# Side-chain recognition between a nanobody and a bacterial DUF4258 protein

The target was a bacterial DUF4258 domain-containing protein, of which this sequence may be one domain: MLCHDDTIRMTQHMALRCRERRIRYNDIKNAIITGEIIENYPDDYPQPSCLVLGDTLNGMPIHVVAGVSDEALWLITAYYPDRDMWEADLKTRKEH

The starting binder was a 121-residue nanobody: QVQLVESGGALVQPGGSLRLSCAASGFISSFDAMRWYRQAPGKEREWVAGIDTVTGSTSYEDSVEGRFTISRDDARNTVYLQMNSLKPEDTAVYYCAAVDYEYGPDGLKYWGQGTQVTVSS

The two are predicted to dock like this:
């Protein structure tokens, strides 16, 4: 499992989005270490990615999109899930 | 709900040029990326080019790099694919996609309906 600091990479996209959304690296790291994969995106580019539901260090639920290569876990983006778009479990997408 | 409308597909001779357009109903700056895909008859849809709307970075599939250029016009809320030195193997339906990691359906993407490009003598 690629959850060590030296095997985790942050994209420039992720860095900019986290600054905008005020999400700290240690909260992301906690979410991927302790969270669960809730969706898979095998056709994502440049590599397959997945959606992780986890918690910040203060216990707030957070979504992290991460890509997996042979060499690293790539942090692509993160956001606090919007209840208008997700059911109460934050794992199930609301329909129309 | 996001809608994407592609246009500009045509029949063109080898070596010719076309510019495809993708008009978006939502602000393209609110998405994470805009991408072009294509699907040739009997083949699976494949990625062609992309622009990261957060960073501005562009990228291209190897067989089109140097011939195709993706660009954006925020004022017109439109993304373009300039295709030069077209070859018969570029014949396909070209699709625009908007990537929205938070809200995108279909594996993170909103899709247009496609525009047909045919390269034939």
């Amino acid at each position: 499992m690629l959850c060590h600091d030296d095997t985790i990479r942050m994209t420039q996209h992720m860095a900019l989005r986290c600054r905008e959304r005020r999400i700290r690296y240690n909260d992301i790291k906690n979410a991927i270490i302790t969270g669960e994969i809730i969706e898979n995106y095998p056709d994502d580019y440049p590599q397959p990615s997945c959606l992780v539901l986890g918690d910040t260090l203060n216990g707030m639920p957070i979504h992290v999109v991460a890509g997996v290569s042979d060499e690293a876990l790539w942090l692509i983006t993160a956001y606090y899930p919007d209840r208008d778009m997700w059911e109460a479990d934050l794992k199930t997408r609301k329909e129309h | 709900q996001v809608q994407l409308v592609e246009s500009g597909g045509a029949l063109v001779q080898p070596g010719g040029s076309l510019r495809l357009s993708c008009a978006a109903s939502g602000f393209i700056s609110s998405f994470d990326a805009m991408r072009w895909y294509r699907q040739a008859p009997g083949k699976e849809r494949e990625w062609v080019a992309g622009i990261d709307t957060v960073t501005g970075s562009t990228s291209y599939e190897d067989s089109v790099e140097g011939r195709f250029t993706i660009s954006r016009d925020d004022a017109r809320n439109t993304v373009y694919l300039q295709m030069n030195s077209l070859k018969p193997e570029d014949t396909a339906v070209y699709y625009c996609a908007a990537v929205d990691y938070e809200y995108g359906p279909d594996g993170l993407k909103y899709w247009g309906q496609g525009t047909q490009v045919t390269v034939s003598s």

Residues are numbered sequentially along each chain, not by an antibody convention. The site on the target combined a helix bearing His13, Leu16 and Arg17, strands presenting Tyr41, Val65, Ile76, Thr77 and Tyr79, and loops carrying Asp44, Tyr45, Asp82, Met85 and Arg93.

A script chose the swaps, and each variant was compared with the parent sequence, the best design up to that point. All structures and binding effects described here were predicted by computation, and none was measured.

## D32S

Binder Asp32, in CDR1, lay against target His13, hydrogen-bonded to it and formed a salt bridge with Arg17. According to the model, D32S likely diminished binding greatly. No reliable binding pose emerged. Serine can form hydrogen bonds but is short and neutral, so the carboxylate probably mattered.

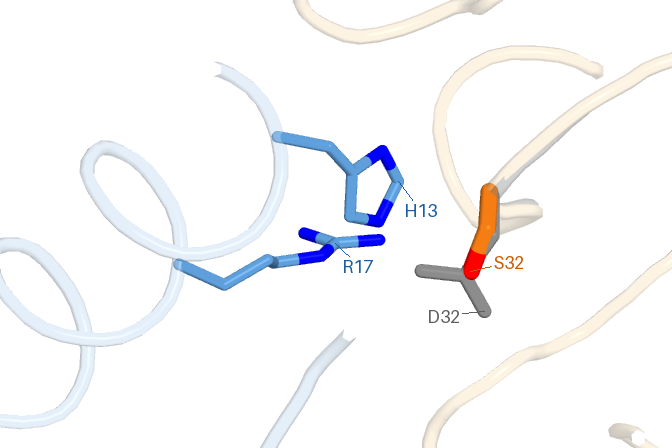
D32S overlaid on the parent pose, with the old side chain gray, the new one orange, and target His13 and Arg17 blue. Throughout, dashed lines are the polar contacts of just the one model drawn; the description keeps to bonds found in a majority of the models.

## E102Y + L108S

In CDR3, binder Glu102 paired with target Arg21 and rested on Tyr79, while binder Leu108 leaned on target Tyr41. The predicted interaction with the E102Y + L108S variant suffered badly. Its placement was uncertain, and losing either the acid or the hydrophobic contact could have been responsible.

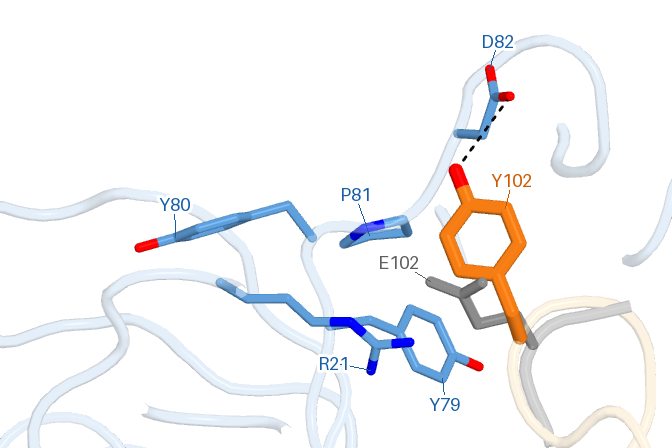
E102Y with target Arg21, Tyr79 and Asp82.

## Y101T + G104Y

Binder Tyr101 covered target Val65, Ile76 and Thr77, and binder Gly104 grazed target Arg93. In the Y101T + G104Y variant, modelled recognition was much poorer. With no dependable pose, the cause remained open: threonine may have been too small for the patch, or tyrosine too bulky to replace glycine.

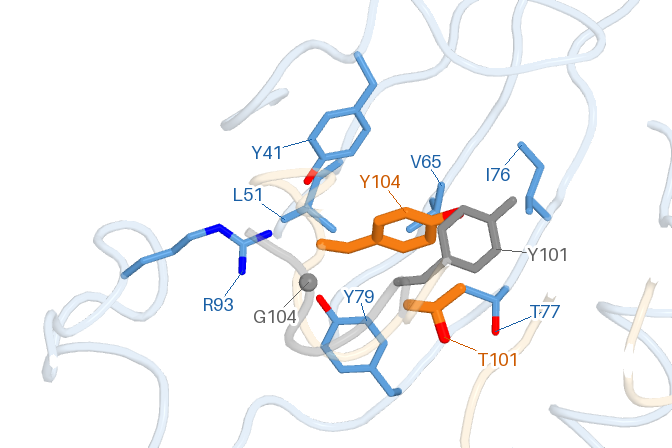
Y101T + G104Y overlaid on the parent pose, with target Val65, Ile76, Thr77 and Arg93.

## D32A + G107S

Binder Asp32 engaged target His13 and Arg17, whereas binder Gly107 made no lasting contact. With D32A + G107S, computed binding came out far weaker than for the parent sequence. The complex was poorly defined. Loss of the carboxylate would fit the D32S result, although G107S may have contributed.

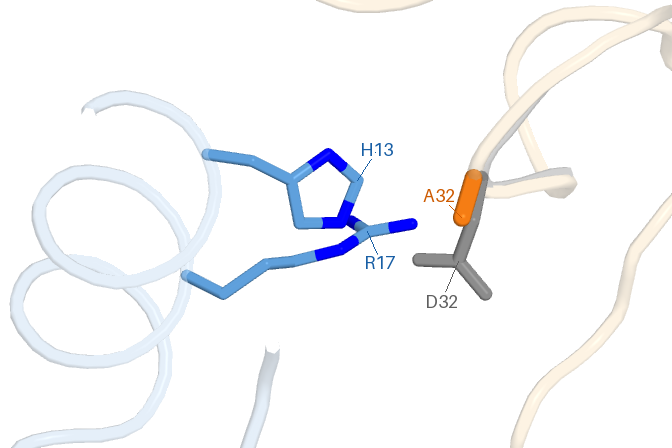
D32A overlaid on the parent pose, with target His13 and Arg17.

## E102Q + G104Q

Glutamine replaced both binder Glu102, the partner of target Arg21 and Tyr79, and binder Gly104, near target Arg93. The E102Q + G104Q substitutions reduced predicted affinity. New contacts could not be assigned. Glutamine keeps glutamate's shape without its charge, but lost flexibility at position 104 was also a plausible cause.

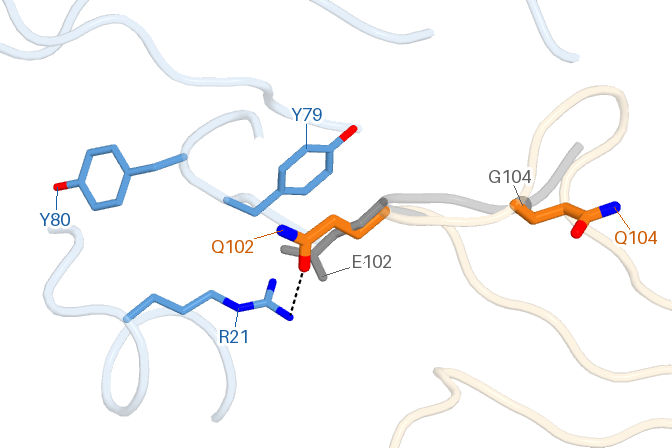
E102Q + G104Q with target Arg21, Tyr79 and Tyr80.

## Y101F + E102T

Binder Tyr101 lay across the target's strands, next to binder Glu102 and its salt bridge. Comparing Y101F + E102T with the parent sequence gave the parent a large predicted advantage. No clear pose was found, and the effects of removing a hydroxyl and a charge could not be separated.

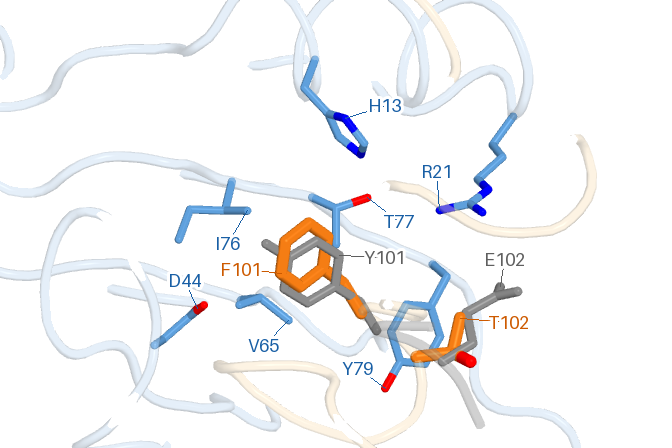
Y101F + E102T overlaid on the parent pose, with target Arg21, Val65, Ile76 and Tyr79.

## Y101F

This swap removed only the hydroxyl of binder Tyr101, whose ring met target Val65, Ile76 and Thr77. The model indicated that Y101F likely diminished binding sharply. The variant could not be placed reliably. The parent's packing contacts did not explain such a loss, which suggested a polar role for the hydroxyl.

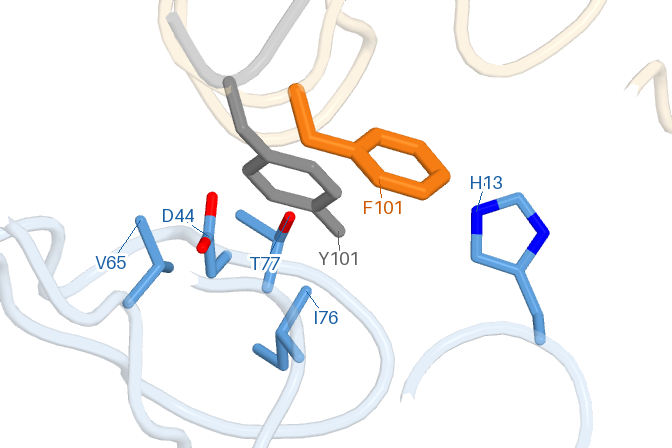
Y101F with target Asp44, Val65, Ile76 and Thr77.

## F31E + D32K

Binder Phe31 brushed target Arg17, the salt-bridge partner of binder Asp32. The computed interaction with the F31E + D32K variant suffered. Its pose was unresolved, though lysine would be expected to repel arginine. The loss was milder than with serine or alanine at position 32, perhaps because the new neighbouring glutamate partly compensated.

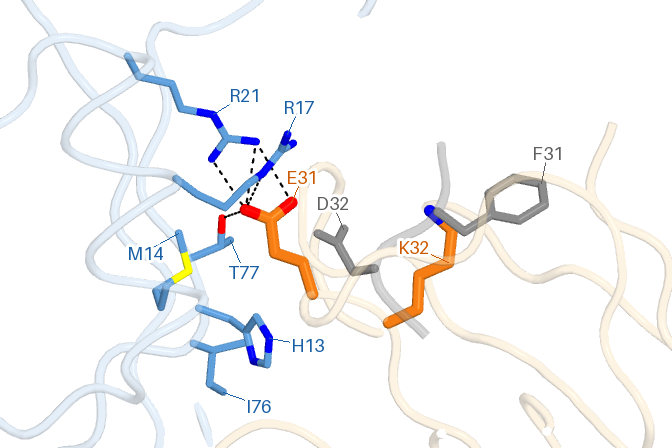
F31E + D32K with target His13, Arg17 and Arg21.

## F31Y + E102Y

Binder Phe31 made only glancing contact with target Arg17, while binder Glu102 met target Arg21 and Tyr79. In the F31Y + E102Y variant, predicted recognition was far poorer. No trustworthy geometry resulted. Suspicion fell on E102Y, shared with an earlier unfavorable variant, but it had not been tested alone.

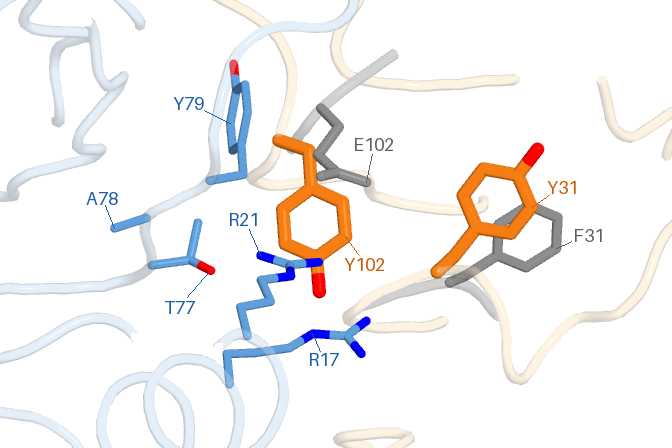
F31Y + E102Y overlaid on the parent pose, with target Arg17, Arg21 and Tyr79.

## S30R + R35T

Binder Ser30 skimmed target Arg17, and binder Arg35 formed a salt bridge with target Asp44. With S30R + R35T, modelled binding came out much weaker than for the parent sequence. The arrangement was uncertain, but both swaps were electrostatically suspect: one added positive charge near an arginine, and the other removed an aspartate's partner.

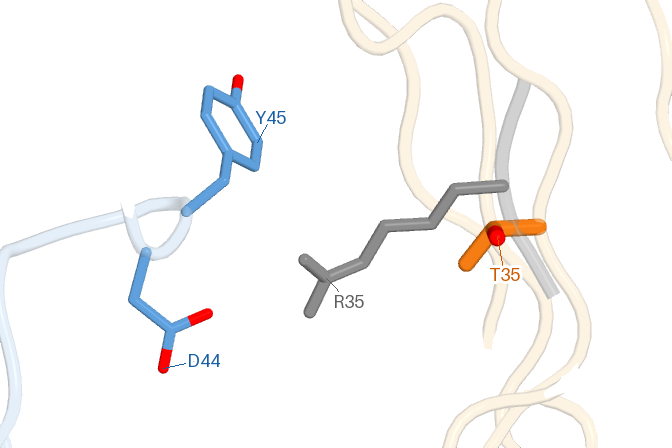
R35T with target Asp44 and Tyr45.

## E102N

Here binder Glu102, which touched target Arg21 and Tyr79, changed alone. The E102N substitution greatly reduced predicted affinity. It yielded no settled pose. Asparagine is shorter and neutral, so the position probably needed glutamate's charge, its reach or both.

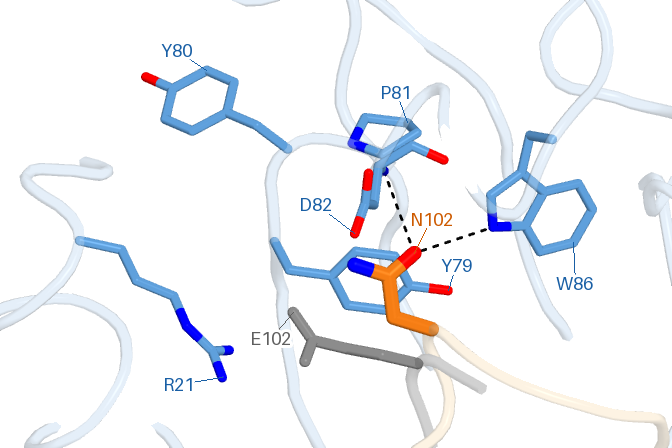
E102N with target Arg21, Tyr79, Asp82 and Trp86.

## S59D + Y103F

Binder Ser59, in CDR2, lightly touched target Tyr45. Binder Tyr103 hydrogen-bonded to target Asp82 and lay against it and Met85. Between S59D + Y103F and the parent sequence, the predicted advantage went to the parent. Without a credible pose, neither the added charge nor the missing hydroxyl could be singled out.

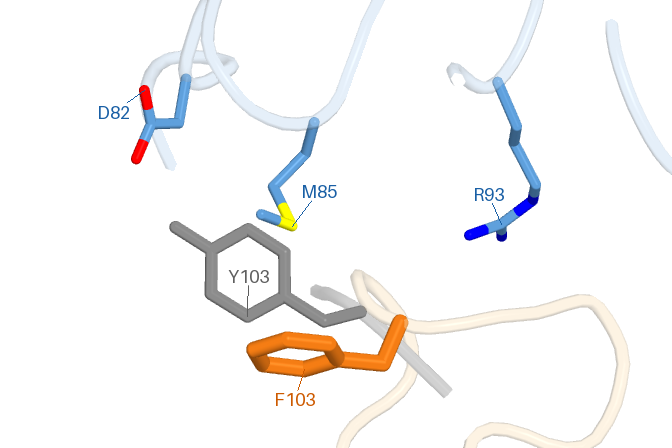
Y103F with target Asp82, Met85 and Arg93.

## G104P + L108I

Binder Gly104 just reached target Arg93, and binder Leu108 sat against target Tyr41. By the model's account, G104P + L108I likely diminished binding severely. The contacts were indeterminate. Proline restricts the backbone and isoleucine branches close to it, so either might have distorted CDR3.

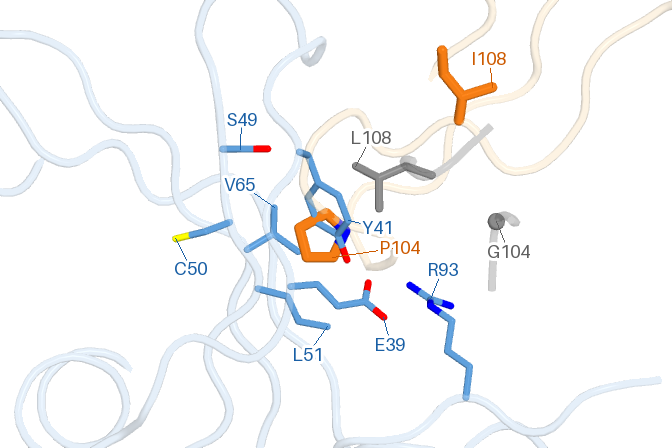
G104P + L108I overlaid on the parent pose, with target Glu39, Tyr41 and Arg93.

## L108G

This swap deleted the side chain with which binder Leu108 contacted target Tyr41. The predicted interaction with the L108G variant benefited, and it became the parent sequence.

Gly108 only grazed target Tyr41 and Arg93, but binder Tyr101 now packed against that tyrosine, and the binder's framework Tyr37 hydrogen-bonded to the backbone of target Asp43. Less bulk or a freer backbone probably let these residues settle against the target. The earlier small replacement, serine, had been accompanied by E102Y, which could have masked any benefit.

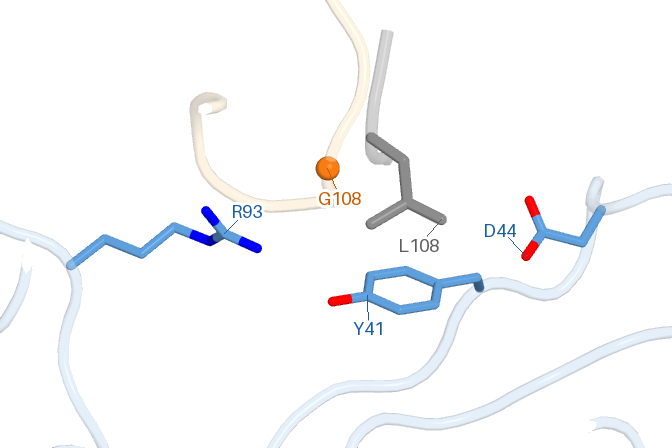
L108G with target Tyr41, Asp44 and Arg93.

## Y103S + G107P

Binder Tyr103 still engaged target Asp82 and Met85, while binder Gly107 now brushed target Glu39 and Tyr41. In the Y103S + G107P variant, modelled recognition was better, and both swaps were carried forward.

Ser103 lost the hydrogen bond and kept only faint contact with target Met85 and Arg93. Binder Pro107 nestled against target Glu39, Tyr41 and Arg93. Binder Glu102 gained packing with target Met85 and Trp86, plus a hydrogen bond to the latter. Serine may have made room for the glutamate while proline added contact surface and stiffness, but neither swap was isolated.

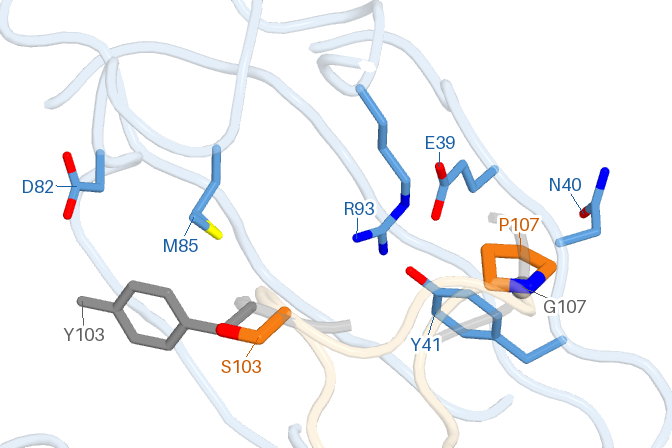
Y103S + G107P with target Glu39, Tyr41, Asp82, Met85 and Arg93.

## V54A + Y101H

Binder Val54 rested on target His13, Leu16 and Arg17. Binder Tyr101, besides covering the strands, now hydrogen-bonded to target Asp44 and, through its own backbone, to target Arg93. With V54A + Y101H, computed binding came out far weaker than for the parent sequence. No convincing pose remained. Both replacements were smaller and may have left hydrophobic surface uncovered.

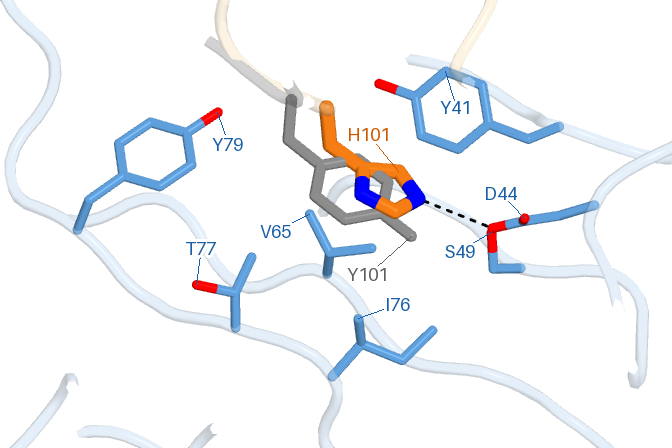
Y101H with target Tyr41, Asp44, Val65 and Ile76.

## A33F + P105A

Neither Ala33 nor Pro105 of the binder touched the target consistently. The A33F + P105A substitutions enhanced predicted affinity and joined the parent sequence.

Phe33 reached target His13 and Ile76, while binder Ala105 still made no stable contact. New hydrogen bonds linked the backbone of binder Phe31 to target Arg17, and binder Arg35 to the backbone of target Tyr45. The ring plausibly filled space between helix and strand, although relaxing CDR3 through P105A may also have helped.

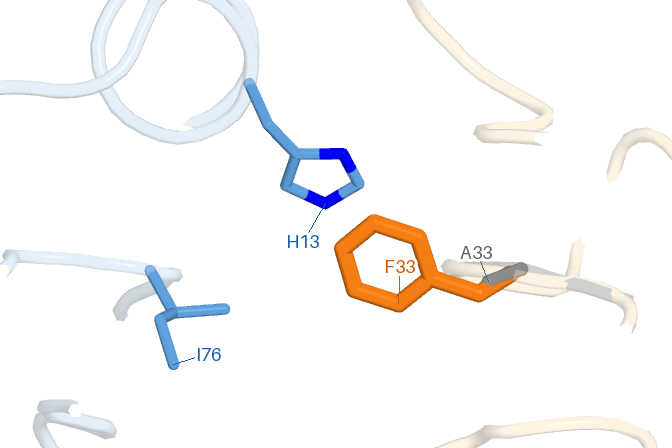
A33F with target His13 and Ile76.

## S59M + Y101W

Binder Ser59 lay at the edge of target Tyr45, and binder Tyr101 combined strand packing with its hydrogen bonds to target Asp44 and Arg93. Against S59M + Y101W, the parent sequence held a large predicted advantage.

Met59 contacted target Pro46. Binder Trp101 kept the strand packing but lost both hydrogen bonds. Binder Tyr37 let go of target Asp43, and binder Glu102 traded target Asp82 and Met85 for its former salt bridge with Arg21. Binder Asp106 met target Tyr41 but approached the like-charged Glu39. The larger ring, lacking a hydroxyl, probably disturbed the polar network, though S59M could have shared the blame.

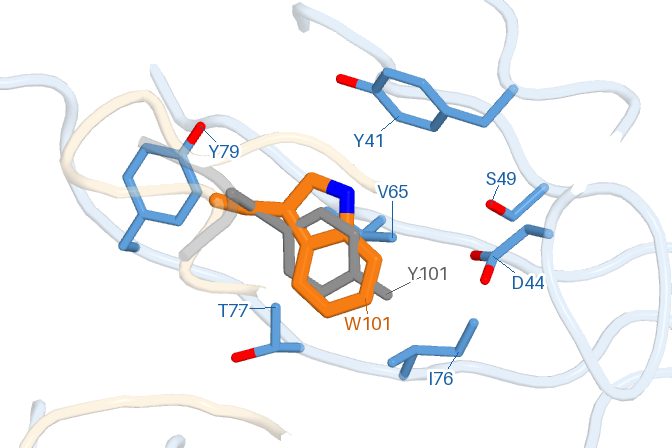
Y101W with target Tyr41, Asp44, Val65 and Ile76.

## The design carrying A33F + Y103S + P105A + G107P + L108G

The best design overall was predicted to bind far better than the start, with a confidently modelled interface: QVQLVESGGALVQPGGSLRLSCAASGFISSFDFMRWYRQAPGKEREWVAGIDTVTGSTSYEDSVEGRFTISRDDARNTVYLQMNSLKPEDTAVYYCAAVDYESGADPGKYWGQGTQVTVSS

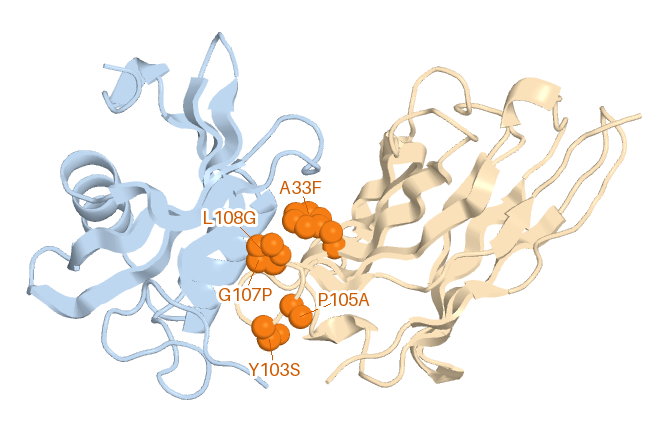
The final complex, with the target pale blue, the binder pale orange and side chains differing from the start as orange spheres.

## What the target wanted from a binder

The predictions favored tyrosine at binder position 101, combining a ring for target Tyr41, Val65, Ile76 and Thr77 with a hydroxyl for Asp44. Even phenylalanine fared badly. They also favored glutamate at binder position 102, which ended against target Tyr79, Asp82, Met85 and Trp86, so its value apparently extended beyond the original salt bridge.

At the target's helix, the preferred binder offered Asp32 to Arg17 and His13, and surrounded that histidine with its own Phe33, Asp52, Val54 and Thr55. Binder Arg35, Tyr37 and Trp47 held the target's Asp43 to Tyr45 loop through charge, hydrogen bonding and aromatic packing, though none was varied alone.

Within CDR3, the predictions favored glycine at 108 and, as a pair, serine at 103 with proline at 107. Alanine at 105 was favored together with Phe33. They argued against removing the acids at 32 and 102 or altering Tyr101 and, on evidence from combined swaps only, against replacing the binder's Arg35, Val54 or Gly104.